# Fitting a helical minibinder to a Bacillus group-specific protein

The chemical problem at this site on a Bacillus group-specific protein was its mixed surface. The target's M36, L38 and L41, and a helical stretch from L70 to L78, offered nonpolar side chains, but charged residues such as D34, D40, R43 and E71 lay among them. A binder had to cover the greasy parts while accommodating the charges. All structures and binding changes described here came from computational predictions, and none was measured.

Target sequence: MFDPTAYENMKVVIEGAFYDRDLEGEIAVTGRQDIMNLADLSRKFSIEMELKEHMQIRTLKGGMTIEASLENLGSELLQPILNESQAGCSVRIFISFPYQLKQQEIGGLMALLSDIWGEERLIEITSSKVTESRSEAHEFLTNASISFGRLVAEDQLDDLLDMIDYLIRSLEKIHSFLAVSL

Starting binder sequence: DRERRIREFAEEAEEEIEEFFEDIAEQNSSEHRITRPEFHEYLREFREEAREEFEEFMRELDADERRRRRRR

Co-folded model of the target and the binder:
């Protein structure tokens, strides 16, 4: 059996950090996924939360996703053979809320996130409306995704913990943004 | 039962991943170093076999469910 991988170590650290914040009352963990894609043998861990202070006011979720491909794992485990550039995990911050944003508001959200995360980060925002054929009710969903353009290695675990703080700050600012824009 | 069989298949897949990389590490020696192109070819073949095994497993799982329905 192999020693714990970067994926497993990151998963344990991030899960623990989220649940520590939950225990302290700052956040509420609202979801968790630990998935293996059986067709390509990749792994994905996601953990999702809300800020407790704002849960009674509006739904605003955020979380972190960690992914590792079979090549990432192989590059890590066989370092004498392989280039370390493929070792580590892909990390993504996600934020979602059930409100539709107009184009101008999407621009405002983009600027807000760029200010927190830095202009070098890839930020993607989608805003959608779901209309069902048997109902006049509509569902709205806006997602923001922040990615870093590089893999995160096991020796960068402190960076992952810092990302949790930036995520919480992002949710606080987005809450204020939604209160003014909606 | 379907969920149990899928979970067992996934557990076996994790064991096969460990064995695959152990085998590659054993092939790598001071007299023969596995090159990056060789590793990528081994990885492609392993991934393709895993997909075929998964697809066969799913076909067998679905066929067993059809047989149980016919007996009921």
């Amino acid at each position: 059996m192999f020693d714990p991988t970067a994926y497993e170590n990151m998963k344990v650290v991030i899960e623990g950090a989220f649940y520590d914040r939950d225990l302290e009352g700052e956040i509420a963990v609202t979801g968790r996924q630990d998935i293996m894609n059986l067709a390509d043998l990749s792994r994905k861990f996601s953990i999702e939360m809300e800020l407790k202070e704002h849960m009674q006011i509006r739904t605003l979720k955020g979380g972190m996703t960690i992914e590792a491909s079979l090549e990432n794992l192989g590059s890590e485990l066989l370092q004498p053979i392989l280039n370390e550039s493929q070792a580590g995990c892909s990390v993504r911050i996600f934020i979602s809320f059930p409100y539709q944003l107009k184009q101008q508001e999407i621009g405002g959200l983009m600027a807000l996130l760029s200010d927190i995360w830095g202009e070098e980060r890839l930020i993607e925002i989608t805003s959608s409306k779901v209309t069902e054929s048997r109902s006049e009710a509509h569902e709205f969903l806006t997602n923001a995704s922040i990615s870093f353009g590089r893999l995160v290695a096991e020796d960068q675990l402190d960076d992952l913990l810092d990302m949790i703080d930036y995520l919480i700050r992002s949710l606080e600012k987005i809450h204020s943004f939604l209160a003014v824009s909606l | 039962d379907r969920e149990r069989r899928i979970r067992e298949f996934a557990e076996e897949a994790e064991e096969e991943i460990e064995e695959f990389f152990e085998d590659i590490a054993e092939q790598n020696s001071s007299e023969h170093r596995i090159t990056r192109p060789e590793f990528h070819e081994y990885l492609r073949e392993f991934r393709e076999e895993a997909r075929e095994e998964f697809e066969e497993f799913m076909r067998e799982l679905d066929a067993d469910e059809r047989r149980r329905r016919r007996r009921r």

The 72-residue binder met the site with two helices and the loop between them. Each mutant was built on and compared with the best design so far, called the reference.

## Along helix 1

The first mutant was E14F. In helix 1 of the binder, E14 lay against the target's M36 and formed a salt bridge with its R43. With this mutation, the binder was predicted to bind about as strongly as before. The phenylalanine spread over target M36, L41, S42 and R43, so added burial probably just about paid for the lost salt bridge. The starting design remained the reference.

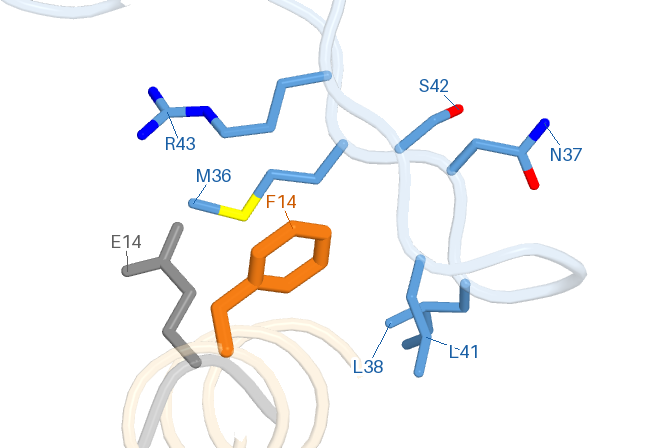
E14F near target M36, L41, S42 and R43, with the old side chain in gray, the new one in orange and target residues in blue. Only one of the repeated predictions is pictured each time, with dashes for its possible hydrogen bonds; some don't hold up in repeat predictions, and the text doesn't count them.

R7Q removed a charge near the start of helix 1, where the arginine had no lasting contact with the target. It left predicted affinity essentially as it was. The glutamine found no partner either, so there was apparently little to gain or lose in this pose. R7 stayed.

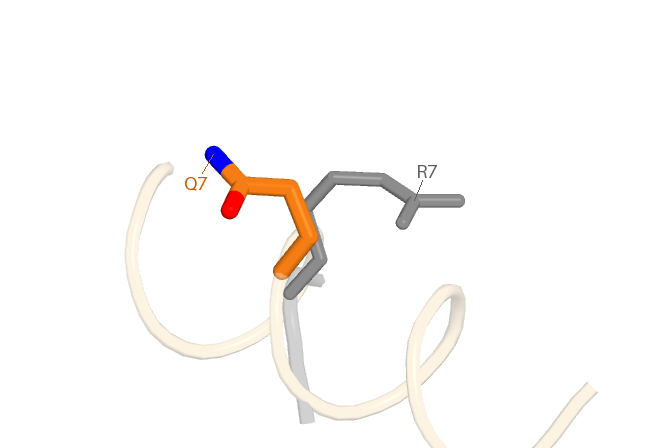
R7Q, with no target residue near enough to be drawn.

I24L changed the branching of a helix 1 side chain that rested on target L78. The predicted outcome was no real change in affinity. Leucine touched the same L78, and elsewhere a salt bridge appeared between binder R36 and target E84. The two similarly sized hydrophobes seemed interchangeable here, and I24 was retained.

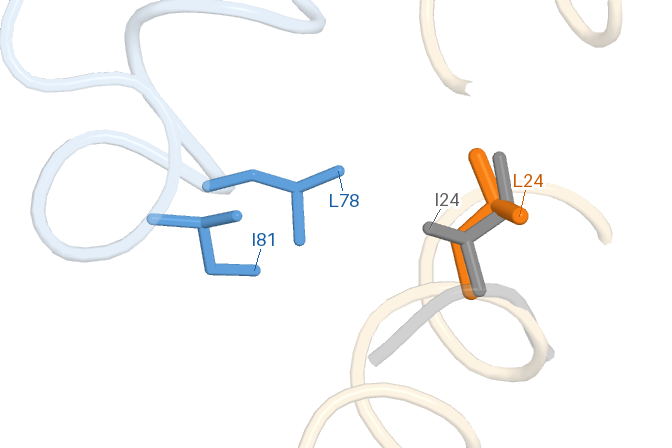
I24L beside target L78 and I81.

F21Y added a hydroxyl to a helix 1 ring surrounded by the target's F2, L70, L73, G74, L77 and L78. With it in place, the binder was predicted to underperform the reference. The mutant could not be placed reliably on the target, so its contacts were unknown. A plausible reason was that this snug, nonpolar hollow offered the hydroxyl neither room nor a hydrogen-bond partner. F21 was kept.

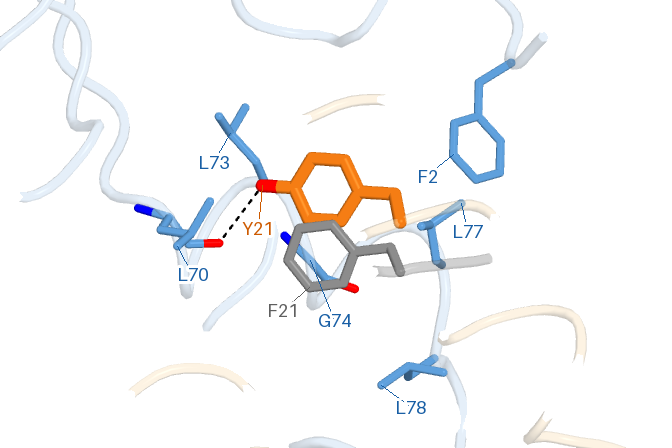
F21Y among target F2, L70, L73, G74, L77 and L78.

## Around the target's M36 to R43 segment

F54H put a smaller, more polar ring into helix 2, where phenylalanine had covered target L38 and A39. Predicted binding afterward was about the same. Histidine still reached L38, though no longer A39, which suggested that this edge of the site did not demand a fully hydrophobic ring. The mutation was not carried forward.

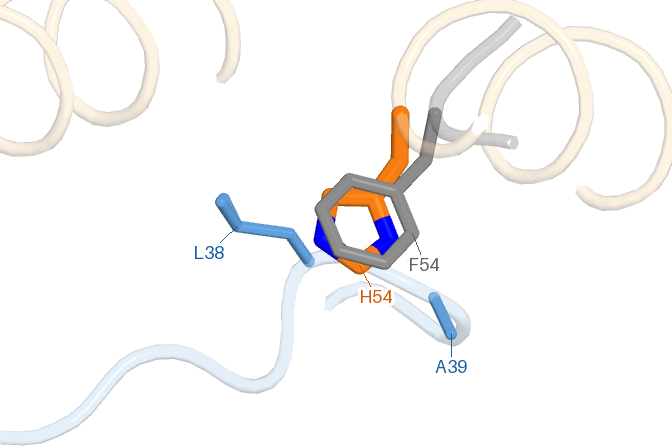
F54H next to target L38 and A39.

E14F/E22R/R51N combined the earlier phenylalanine with two more mutations. Binder E14 had engaged target M36 and R43, E22 in the same helix had leaned on target F2, and R51 in helix 2 had only grazed target A39. Mutated this way, the binder was predicted to bind more strongly, and it became the reference.

F14 again covered target M36, L41, S42 and R43. R22 kept F2 and extended to target L77, while N51 made no consistent contact. Since E14F alone had been neutral, the gain probably involved one or both of the other mutations, perhaps in concert with it. Arginine's longer reach was an appealing explanation, but this mutant could not apportion the credit.

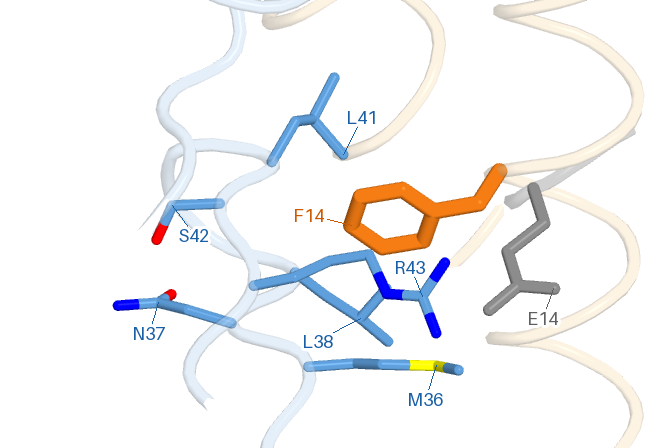
E14F, from the triple mutant, near target M36, L41, S42 and R43.

## The rim of the site

N28A trimmed a polar side chain at the end of helix 1 that touched target I81. This improved predicted affinity, and the mutant became the reference. Alanine kept the I81 contact. It favors helices more than asparagine does and brings no amide to desolvate against a hydrophobic neighbor, either of which could have helped.

Far along the helix, binder R7 now formed a salt bridge and a backbone hydrogen bond with target D34, while also approaching the like-charged target K11. The contacts did not show how so distant a mutation brought this about.

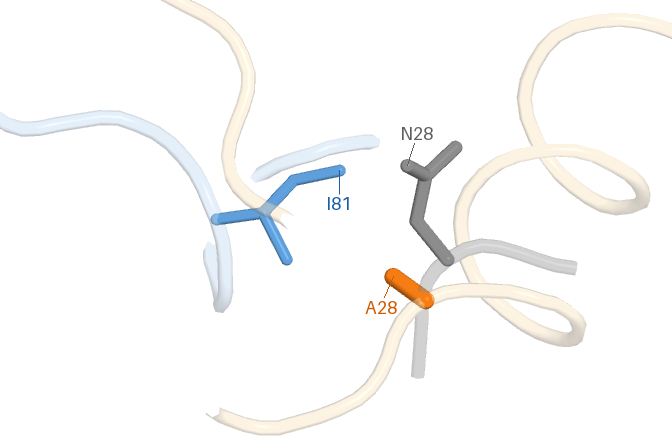
N28A beside target I81.

R47Q shortened and neutralized a helix 2 residue that hydrogen-bonded to the backbone of target D40 and lay along D40, L41 and L70. The predicted outcome was a loss of affinity. Glutamine preserved the hydrogen bond and the L70 contact but gave up the packing against D40 and L41. Arginine's length, and perhaps its positive charge near an aspartate, seemed to matter beyond the hydrogen bond itself. R47 stayed.

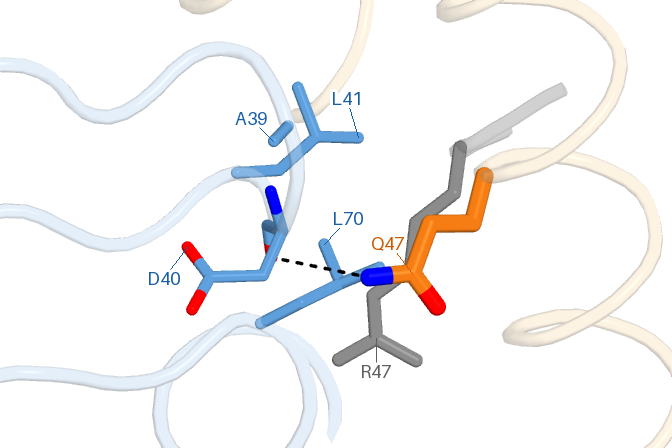
R47Q near target A39, D40, L41 and L70.

R22K exchanged one positive side chain for another. In the reference, binder R22 touched target L77 and donated a hydrogen bond to the backbone of target D3. The lysine mutant was predicted to fall short of the reference. K22 still met L77 but lost the hydrogen bond, and binder R47 also slipped off target D40 and L41. Charge alone was evidently not enough, possibly because the broad guanidinium group reached the backbone more readily than an amine could. R22 was retained.

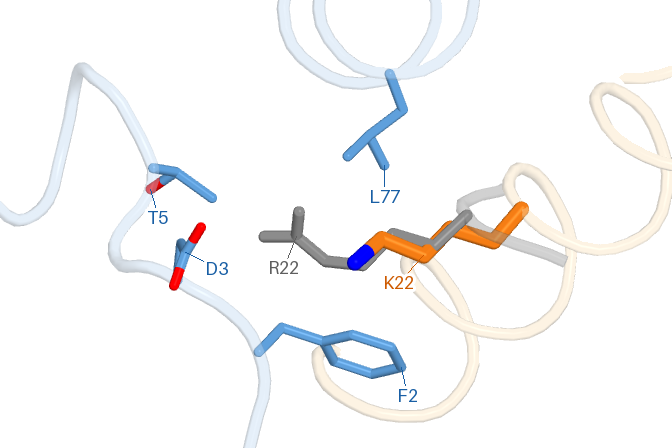
R22K near target F2, D3, T5 and L77.

## Helix 2 and the residues beyond it

L43H introduced a polar ring where the binder's leucine sat against target L70 and E71. Predicted binding after this mutation was much weaker. Histidine had the same neighbors, so the likely trouble was the quality of the fit: a flat, polar imidazole is a poor substitute for leucine against a nonpolar surface. The salt bridge from binder R7 to target D34 and the backbone hydrogen bond from binder R47 to target D40 also disappeared, hinting at a wider shift. L43 was kept.

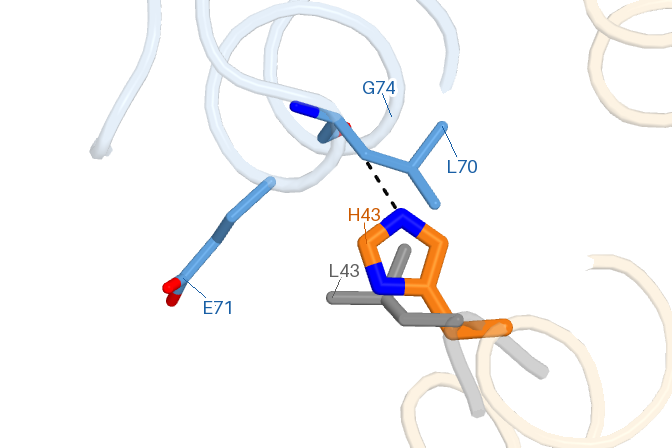
L43H against target L70, E71 and G74.

R22K/A28Q/F39L altered both helices. Binder R22 had contacted target D3 and L77, A28 had touched target I81, and F39 in helix 2 had spanned target E71, G74, L78 and L82. So mutated, the binder was expected to bind far less strongly.

K22 touched only target F2, Q28 stayed on I81, and L39 held only L82. Binder R7 lost target D34 as well. Glycine leaves an open patch on a helix, and leucine may have been too small to fill the one at G74. However, R22K was already unfavorable alone and Q28 put an amide back beside I81, so the drop could not be pinned on F39L. None of these mutations was adopted.

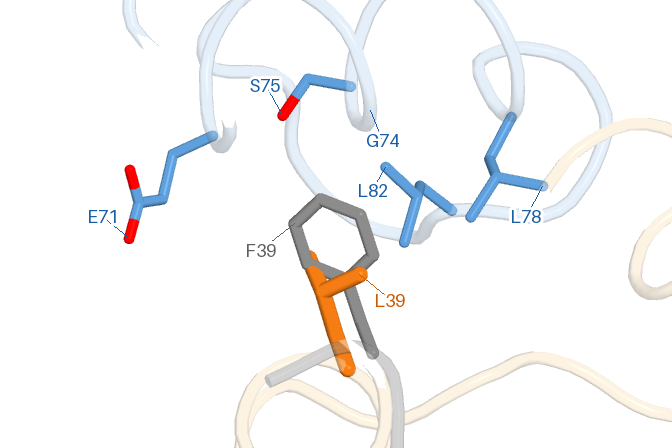
F39L, from the triple mutant, near target E71, G74, S75, L78 and L82.

R7E/F39V/N51L reversed a charge, shrank the same ring and made a polar position greasy. Binder R7 had paired with target D34 and rested on M36, close to K11. F39 had covered the patch around target G74, and N51 had just brushed target L38 and A39. Together the mutations greatly weakened predicted affinity.

No trustworthy arrangement of the complex emerged, so any explanation was tentative. Glutamate might have been repelled by target D34, and valine is both small and a poor helix former. The effects could not be separated, and the reference was unchanged.

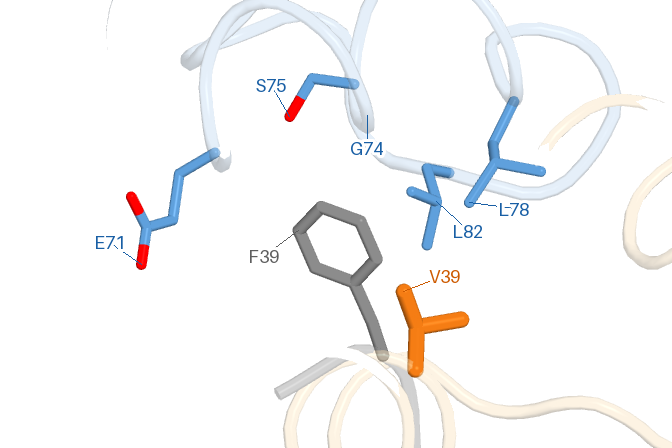
F39V, from the triple mutant, near target E71, G74, S75, L78 and L82.

H40F replaced a helix 2 histidine that only skimmed target E71. The prediction was for no appreciable change in affinity. Phenylalanine made firmer contact with E71, but covering a charged surface residue probably offered little hydrophobic reward. H40 stayed.

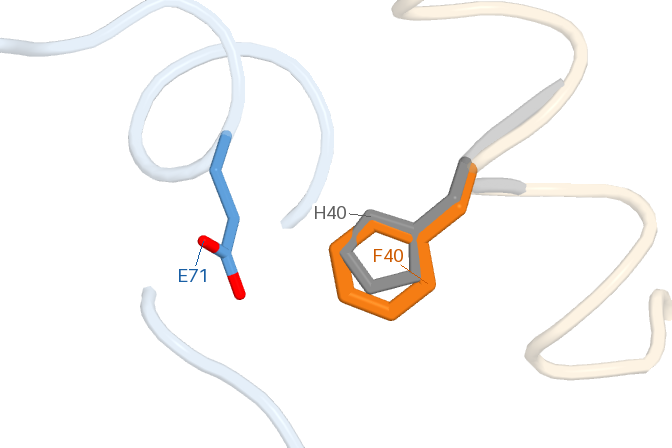
H40F beside target E71.

F46L reduced a helix 2 side chain that had rested on target L41 and L70 in the starting design but by now barely reached either. With leucine in place, the binder was predicted to outperform the reference, and the mutation was carried forward.

L46 settled against target L70. Binder F21 also gained contact with L70 as binder I17 lost it, and binder E18 reached target T5. The smaller, more flexible side chain may have let the neighboring hydrophobes seat more comfortably around L70.

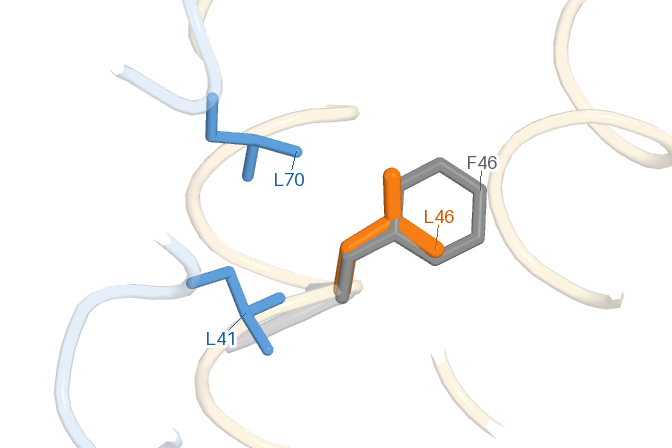
F46L near target L41 and L70.

R72N changed the binder's C-terminal residue, which had no persistent contact with the target. Predicted binding was about the same. Asparagine likewise stayed clear of the interface, as might be expected in a loose tail, and R72 was left in place.

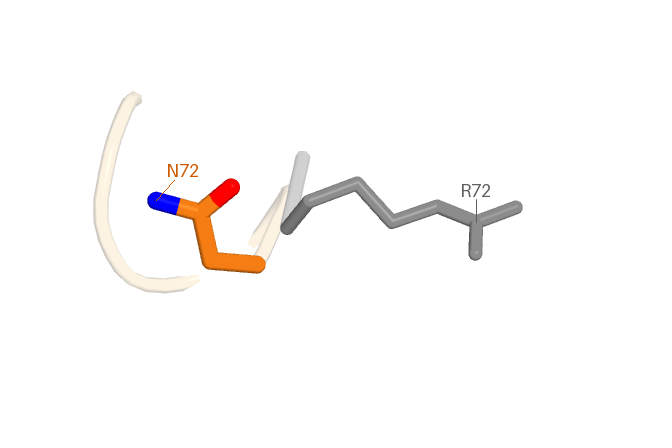
R72N, with no target residue close enough to be shown.

## What the target wanted

The best design carried E14F/E22R/N28A/F46L/R51N. It was predicted to bind far better than the starting design, and its interface was modelled with confidence.

Final binder sequence: DRERRIREFAEEAFEEIEEFFRDIAEQASSEHRITRPEFHEYLRELREEANEEFEEFMRELDADERRRRRRR

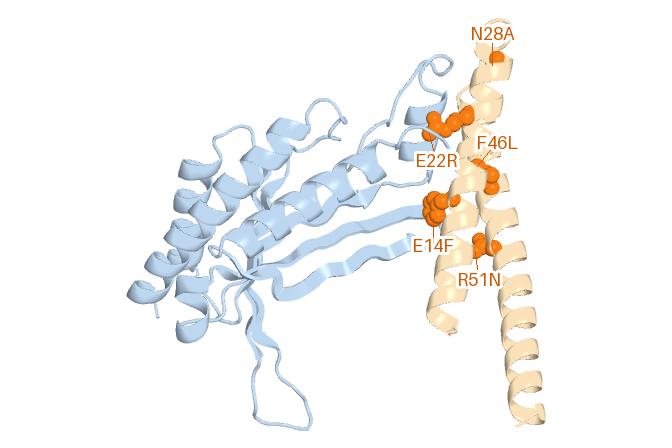
The final complex, with the target in pale blue, the binder in pale orange and side chains that differ from the start as orange spheres.

The predictions favored a nonpolar center over the target's L70 to L78 helix. On the binder, that meant phenylalanine at 21, leucine at 43 and leucine rather than phenylalanine at 46. Phenylalanine also looked preferable at 39, although it was only ever replaced alongside other mutations. Alanine beat asparagine at 28, beside target I81.

At the rim, the predictions favored arginines that combined packing with a hydrogen bond to the target's backbone: binder R22 at D3 and binder R47 at D40. Binder R7 joined them at target D34, though its contribution was never isolated once that contact had formed. Binder positions 14, 24, 40, 54 and 72 tolerated the alternatives tried.

The changes to avoid, by these predictions, were polar rings at binder positions 21 and 43, lysine at 22, glutamine at 47 and, less certainly, smaller side chains at 39.